# Designing a minibinder against the strand edge of LptH

The binder covered an exposed β-strand edge of LptH, a lipopolysaccharide export protein from Pseudomonas aeruginosa, along with the adjoining sheet face and nearby loops.

Target sequence: LPSDREQPIRVQADSAELDDKQGVAVYRGDVVVTQGSTKLTGNTVTLKQDKNGDIEVVTSVGKPAYYEQKPAPDKDVTKAYGLTIQYFVTQNRVVLIDQAKVIQEGNTFEGEKIVYDTQRQIVNAGRATGSQVTSPRPRIDMVIQPKKKAQ

Starting 69-residue minibinder: GIWVTLSDGERVRISDILPEILREIVRPHPDDPARALAHIELYDGRSADFEVPKDEALDVIELRLRARN

This is the structural model for those sequences.
Amino acid sequence: LPSDREQPIRVQADSAELDDKQGVAVYRGDVVVTQGSTKLTGNTVTLKQDKNGDIEVVTSVGKPAYYEQKPAPDKDVTKAYGLTIQYFVTQNRVVLIDQAKVIQEGNTFEGEKIVYDTQRQIVNAGRATGSQVTSPRPRIDMVIQPKKKAQ
Amino acid sequence: GIWVTLSDGERVRISDILPEILREIVRPHPDDPARALAHIELYDGRSADFEVPKDEALDVIELRLRARN
């Protein structure tokens, strides 16, 4: 939702370590991070602040890491998965790495790397740089559903 | 708020010293799942170890991140 950025960030974890000089927080143990409708989960989550103290990137590692967000009041929650998820908060960008999957309005996208624009709600599927798949050729699987009507 | 005794014996409220905290470590209490063990280190070298309810430990961390902004 557009108002998500105005909501407090809440973190649930078994343990945490914060270093103010580095601007880094590391959370471990069934981690759940929320901000409004945005939710990010994983085994280990790292928050990094920029020089101004704003959250720059949130990195989640899990089996899988999971992200969700409600893009608009009349749209279903967008769900995203990967072994690593990087959420670049101020750039409105989520990068899903390894075993990536996005489910958006009934459409399913899969691949080795997927980039999701949270503001424009655009999924760009791609292959992770430096990955080698010798056989069979990597495929991006996509299911497109008819546009959902208001009911 | 949470009161703690620093390594020099001074008792302080955590909310009053948030800008002075250099590092904070929170981990589960070994005997009580509803509690956490917290360790803080200040820029001036003082430190504290204390127990908190698990939900309050997460709130302390959230408050510190906000105070930096």

The binder's third strand paired with the backbone of target Ala16, Leu18 and Asp20, while its second helix lay across target Leu18 and Tyr27. All structures and outcomes here were computed, and none was measured experimentally. Residues below belong to the binder unless identified as the target's.

## 1. Glutamine in place of Glu20

With glutamine in place of Glu20, predicted affinity decreased relative to the starting design. This first-helix glutamate had no consistent contact with the target, and the mutant could not be placed reliably, so the contacts left the loss unexplained.

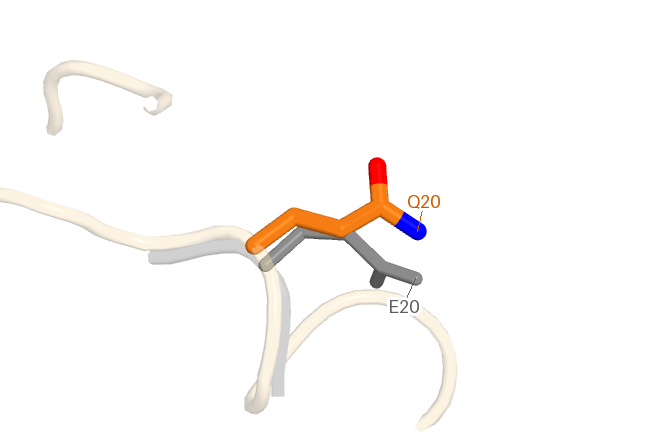
Glutamine (orange) in place of Glu20 (gray), with no target residue, blue in other close-ups, near enough to draw. Throughout, dashed lines are the polar contacts of just the one model drawn; the text goes by what most predictions agree on, which may be fewer bonds.

## 2. Leucine in place of Glu24

Leucine in place of Glu24 outperformed the starting design in silico and was carried forward. Both residues made the same backbone hydrogen bond from the third strand to target Leu18, and Arg64 now also packed against target Asp20. Removing a negative charge near an acidic target strand may have helped, as may leucine's greater hydrophobicity.

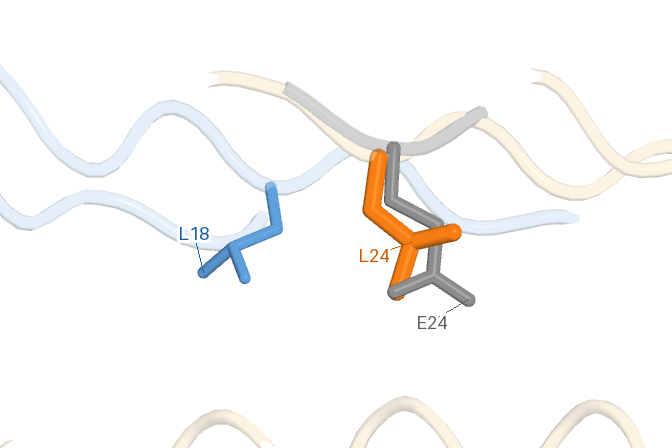
Leucine in place of Glu24, beside target Leu18.

## 3. Tyrosine in place of Arg68

Tyrosine in place of Arg68 was computed to be unfavorable. From the binder's terminal loop, arginine had formed a salt bridge with target Asp20 and a hydrogen bond with target Gln49. Tyrosine hydrogen-bonded to that aspartate and touched target Gly53, but a neutral ring probably could not replace the charge pairing.

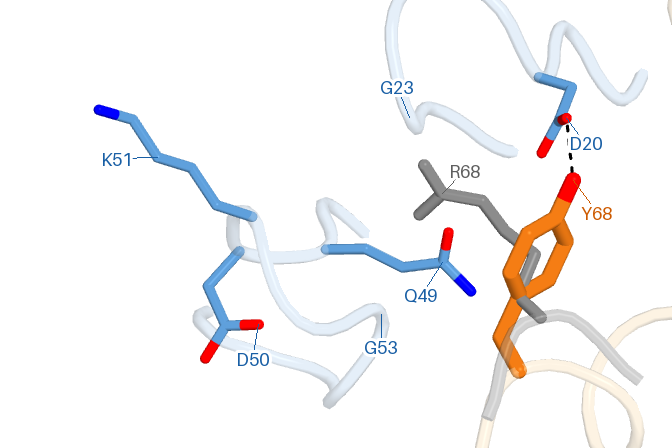
Tyrosine in place of Arg68, near target Asp20, Gln49 and Gly53.

## 4. Substitutions at 26, 62 and 69

Tryptophan in place of Val26, leucine in place of Glu62 and lysine in place of Asn69 left predicted affinity about the same, and were not kept. Trp26 retained the backbone bond to target Ala16 and spread along the preceding residues. Leu62 gave up a salt bridge with target Arg10 for broader packing, while Lys69 gained one with target Asp54. Elsewhere, Lys54 lost its bridge to target Asp14, so gains and losses may have cancelled.

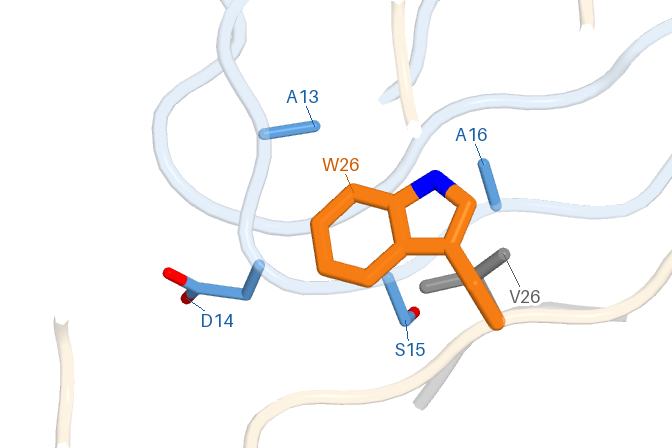
Tryptophan in place of Val26, along target Ala13 to Ala16.

## 5. Substitutions at 21, 22 and 64

A mutant with lysine in place of Ile21, glutamine in place of Leu22 and lysine in place of Arg64 underperformed in silico. Ile21 had only grazed target Asp20, whereas Leu22 had bonded to its backbone and Arg64 had paired with its charge. No dependable complex emerged. Disruption around that aspartate was plausible, but no single substitution could be blamed.

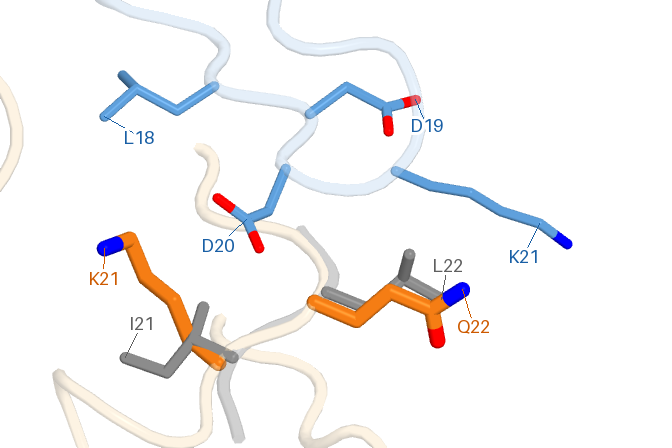
Glutamine in place of Leu22 and lysine in place of Ile21, near target Leu18 to Lys21.

## 6. Tyrosine in place of Leu58

Tyrosine in place of Leu58 decreased predicted affinity. The leucine, on the second helix, had lightly brushed target Val11, Gln12 and Ala13. Tyrosine packed against the first two and hydrogen-bonded to the backbone of the third. However, the links from Lys54 to target Asp14 and from Arg68 to target Gln49 disappeared, suggesting that fitting the ring had costs elsewhere.

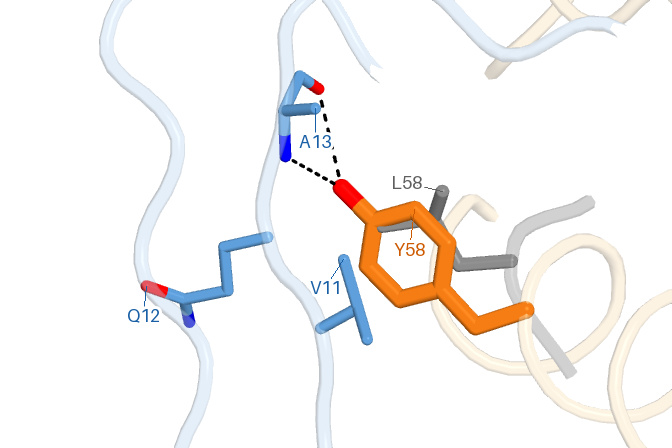
Tyrosine in place of Leu58, beside target Val11, Gln12 and Ala13.

## 7. Lysine in place of Pro28

Lysine in place of Pro28 probably underperformed in silico. Proline, which lacks a backbone NH, had made only glancing contact, while lysine extended the strand pairing to target Asp14. That gain may have been outweighed as Lys54 lost its salt bridge to the same aspartate and Ile61 lost contact with target Tyr27.

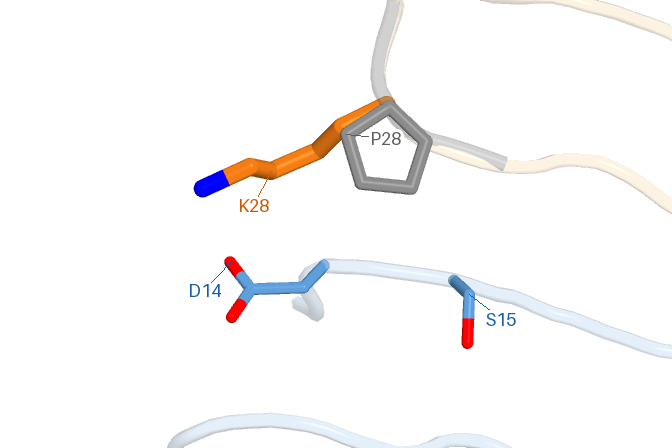
Lysine in place of Pro28, next to target Asp14 and Ser15.

## 8. Substitutions at 22, 25 and 27

With valine in place of Leu22, tyrosine in place of Ile25 and glutamate in place of Arg27, predicted affinity probably decreased. These third-strand positions all kept their contacts, which therefore explained little. Glu27 did bring negative charge near target Asp14, and Arg68 lost its bond to target Gln49, but neither effect was isolated.

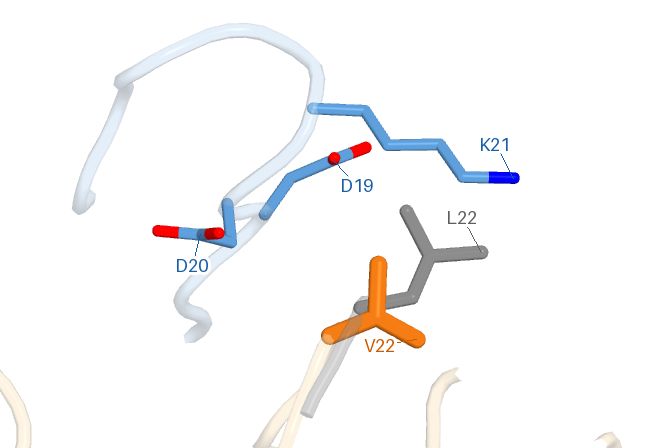
Valine in place of Leu22, beside target Asp19, Asp20 and Lys21.

## 9. Tyrosine in place of Glu62

Tyrosine in place of Glu62 was computed to be roughly neutral, so glutamate stayed. The salt bridge from the second helix to target Arg10 gave way to packing across target Pro8, Ile9 and Arg10. As in mutant 4, the bridge appeared replaceable by nonpolar contact.

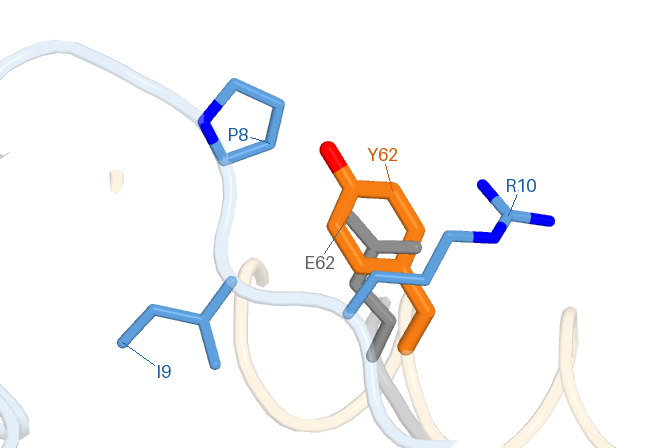
Tyrosine in place of Glu62, by target Pro8, Ile9 and Arg10.

## 10. Substitutions at 24, 35 and 37

Methionine in place of Leu24, proline in place of Arg35 and lysine in place of Leu37 together decreased predicted affinity sharply. Only Leu24 had steadily engaged the target, through its backbone, and the mutant's binding position was uncertain. The other two sat in the fourth strand, where proline or the loss of a hydrophobic side chain might have destabilized the fold.

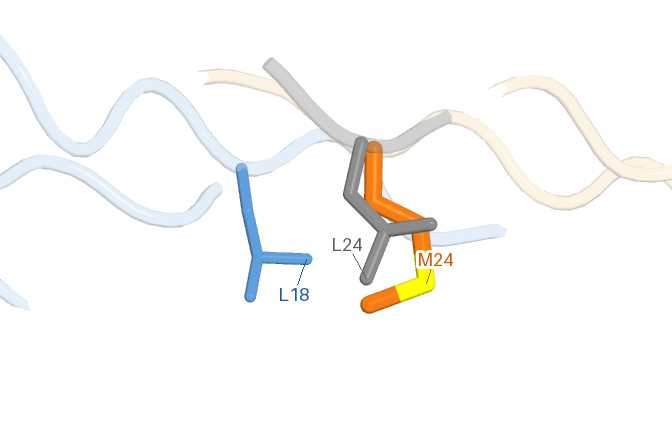
Methionine in place of Leu24, beside target Leu18.

## 11. Tryptophan in place of Arg23

Tryptophan in place of Arg23 was computed to be strongly unfavorable. Arginine had reached from the pairing strand to form a salt bridge with target Glu17, and the mutant had no convincing docked arrangement. Lost charge, added bulk or both could have been responsible.

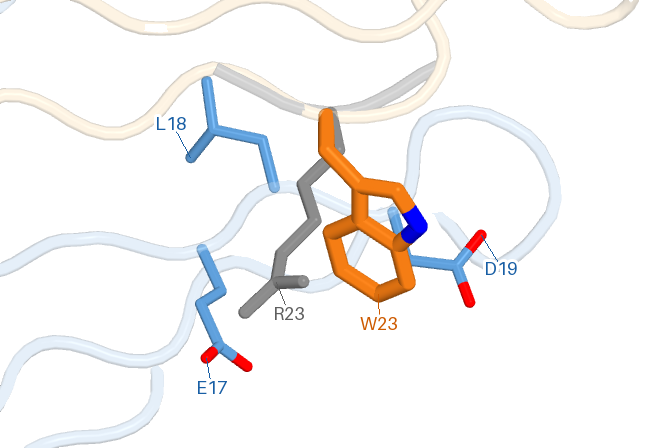
Tryptophan in place of Arg23, with the earlier binder overlaid on the new pose near target Glu17, Leu18 and Asp19.

## 12. Valine in place of Ile61

With valine in place of Ile61, predicted affinity increased greatly, and this substitution joined Leu24 in the best design so far. Valine touched target Ala16 and Tyr27, just as isoleucine had. Nearby, Leu58 gained packing against target Ala13 and Tyr27, and Leu65 against target Ala25.

Trimming one carbon may have let the helix settle more snugly onto the sheet. The gain came despite losing the links from Lys54 to target Asp14 and from Arg68 to target Gln49, so those losses alone were unlikely to explain the earlier setbacks.

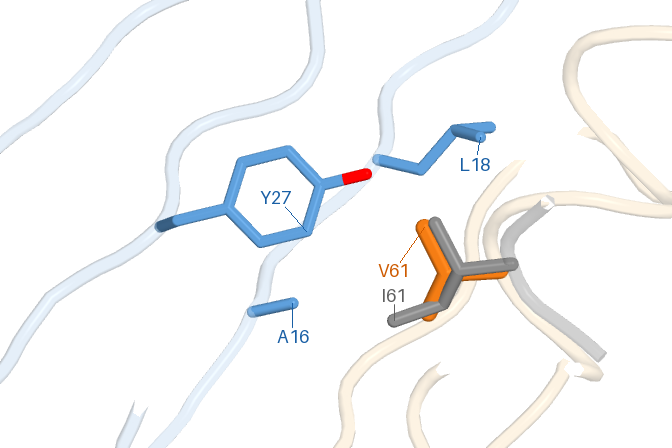
Valine in place of Ile61, among target Ala16, Leu18 and Tyr27.

## 13. Substitutions at 58, 61 and 65

The mutant with valine in place of Leu58, isoleucine in place of Val61 and tyrosine in place of Leu65 underperformed badly in silico. Leu58 and Val61 had both rested on target Tyr27, and Leu65 on target Leu18, Ala25 and Gln49. With this helix face remodelled, no trustworthy pose remained. Undoing the previous substitution likely contributed, though the other two could not be judged separately.

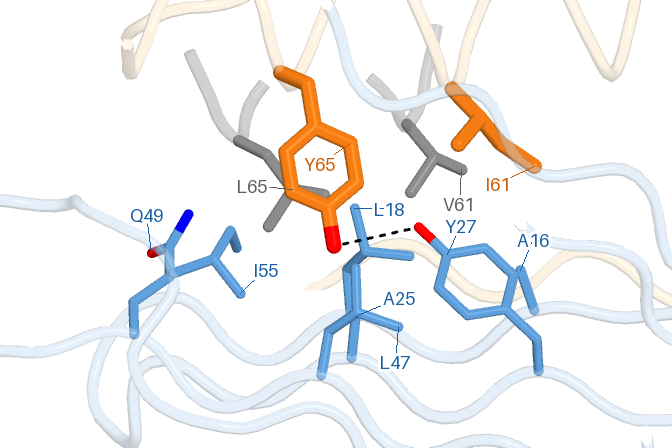
Tyrosine in place of Leu65 and isoleucine in place of Val61, near target Ala16, Leu18, Tyr27 and Gln49.

## 14. Substitutions at 22, 54 and 65

Arginine in place of each of Leu22, Lys54 and Leu65 was computed to be slightly favorable, and all three were carried forward. Arg22 kept the backbone bond to target Asp20 but stopped packing against target Lys21. Arg54 formed a salt bridge with target Asp14, which the lysine had no longer held.

Arg65 still lay against target Leu18, now reached target Ile55, and hydrogen-bonded to target Gln49 and the backbone of target Gly53. Arginine's aliphatic stem and polar tip plausibly suited this mixed patch, although the small gain belonged to the trio.

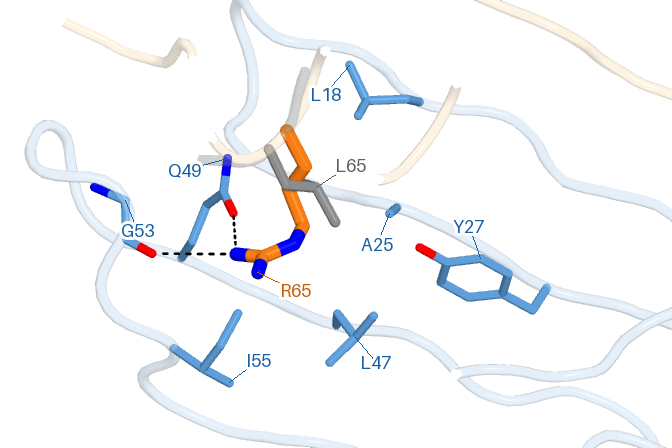
Arginine in place of Leu65, among target Leu18, Gln49, Gly53 and Ile55.

## 15. Substitutions at 22, 25 and 65

Lysine in place of Arg22, arginine in place of Ile25 and leucine in place of Arg65 produced a large decrease in predicted affinity. Lys22 preserved the backbone pairing, and Arg25 added a salt bridge with target Glu17. Leu65, however, did not reach target Gly53 or Ile55, and Val26 and Tyr43 also lost contacts. These scattered losses apparently outweighed the new bridge.

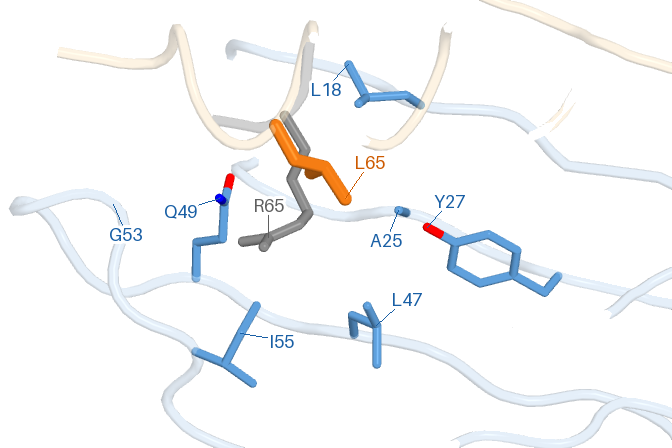
Leucine in place of Arg65, near target Leu18, Ala25 and Gln49.

## 16. Threonine in place of Arg68

Threonine in place of Arg68 underperformed the best design so far in silico. Arginine had made a salt bridge with target Asp20 and hydrogen bonds to the backbones of target Asp20 and Asp50, whereas threonine merely skimmed target Asn52. Together with mutant 3, this suggested a need for both reach and positive charge.

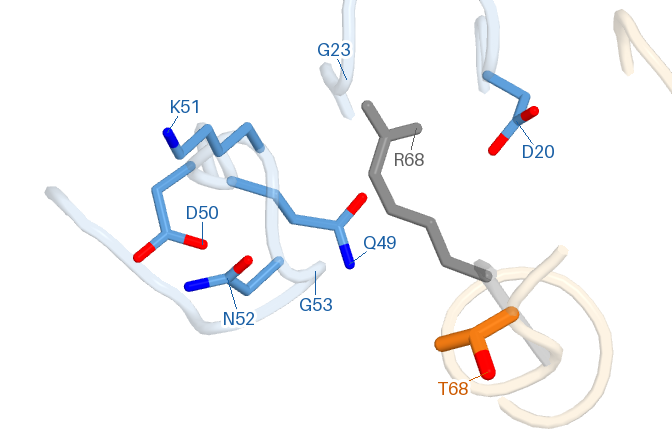
Threonine in place of Arg68, near target Asp20, Asp50 and Asn52.

## 17. Substitutions at 26, 43 and 58

Leucine in place of Val26, histidine in place of Tyr43 and tryptophan in place of Leu58 were together computed to be highly unfavorable. Val26 had paired with target Ala16, the loop residue Tyr43 had bonded to target Asp20 and Lys21, and Leu58 had nestled against target Gln12, Ala13 and Tyr27. Crowding at the sheet was one possible cause, but the modelled complex was too uncertain to tell.

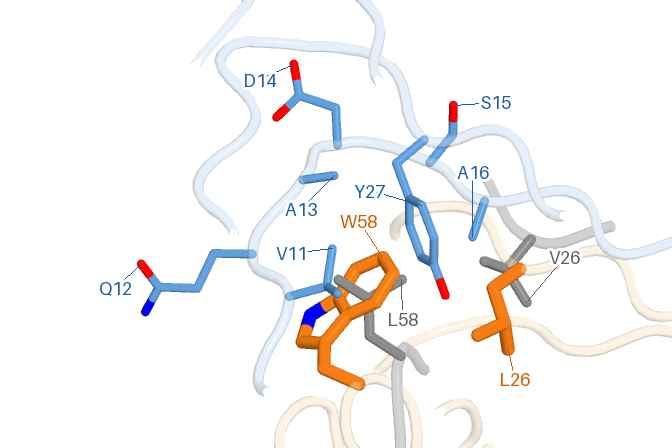
Tryptophan in place of Leu58 and leucine in place of Val26, near target Val11 to Ala16 and Tyr27.

## What the target wants from a binder

Mutant 14 was the overall best and far outperformed the starting design in silico. It carried Arg22, Leu24, Arg54, Val61 and Arg65, and its interface was predicted with confidence.

Final sequence: GIWVTLSDGERVRISDILPEIRRLIVRPHPDDPARALAHIELYDGRSADFEVPRDEALDVVELRRRARN

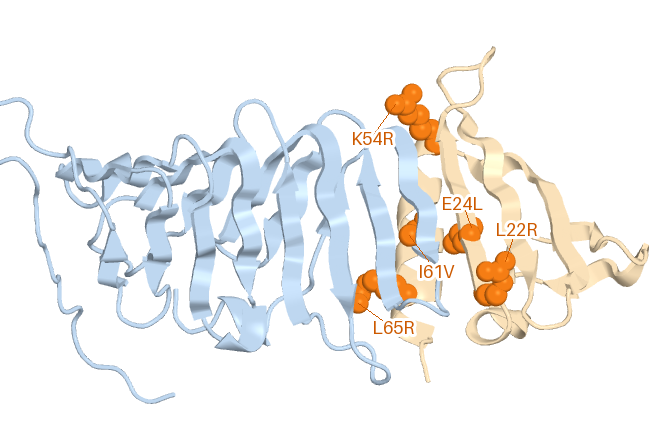
The final complex, with the target pale blue, the binder pale orange and side chains that differ from the start as orange spheres.

The predictions favored backbone pairing from binder positions 22, 24 and 26 to target Asp20, Leu18 and Ala16, with leucine preferred over glutamate at 24. On the helix they favored modestly sized hydrophobic side chains over target Tyr27: leucine at 58 and, most clearly, valine at 61.

Around that core, the favored design met the target's acidic residues with arginine: position 23 for target Glu17, 54 for target Asp14, and 64 and 68 for target Asp20. Single substitutions supported this at 23 and 68. Tyr43 and Arg65 combined packing with hydrogen bonds, while position 62 tolerated a neutral replacement.

The predictions argued against aromatic side chains at 23, 58 and 68, and against shortening 68. Extra local contacts often failed to raise predicted affinity, and the clearest computed gain came from a smaller side chain that seemed to let its neighbours fit better.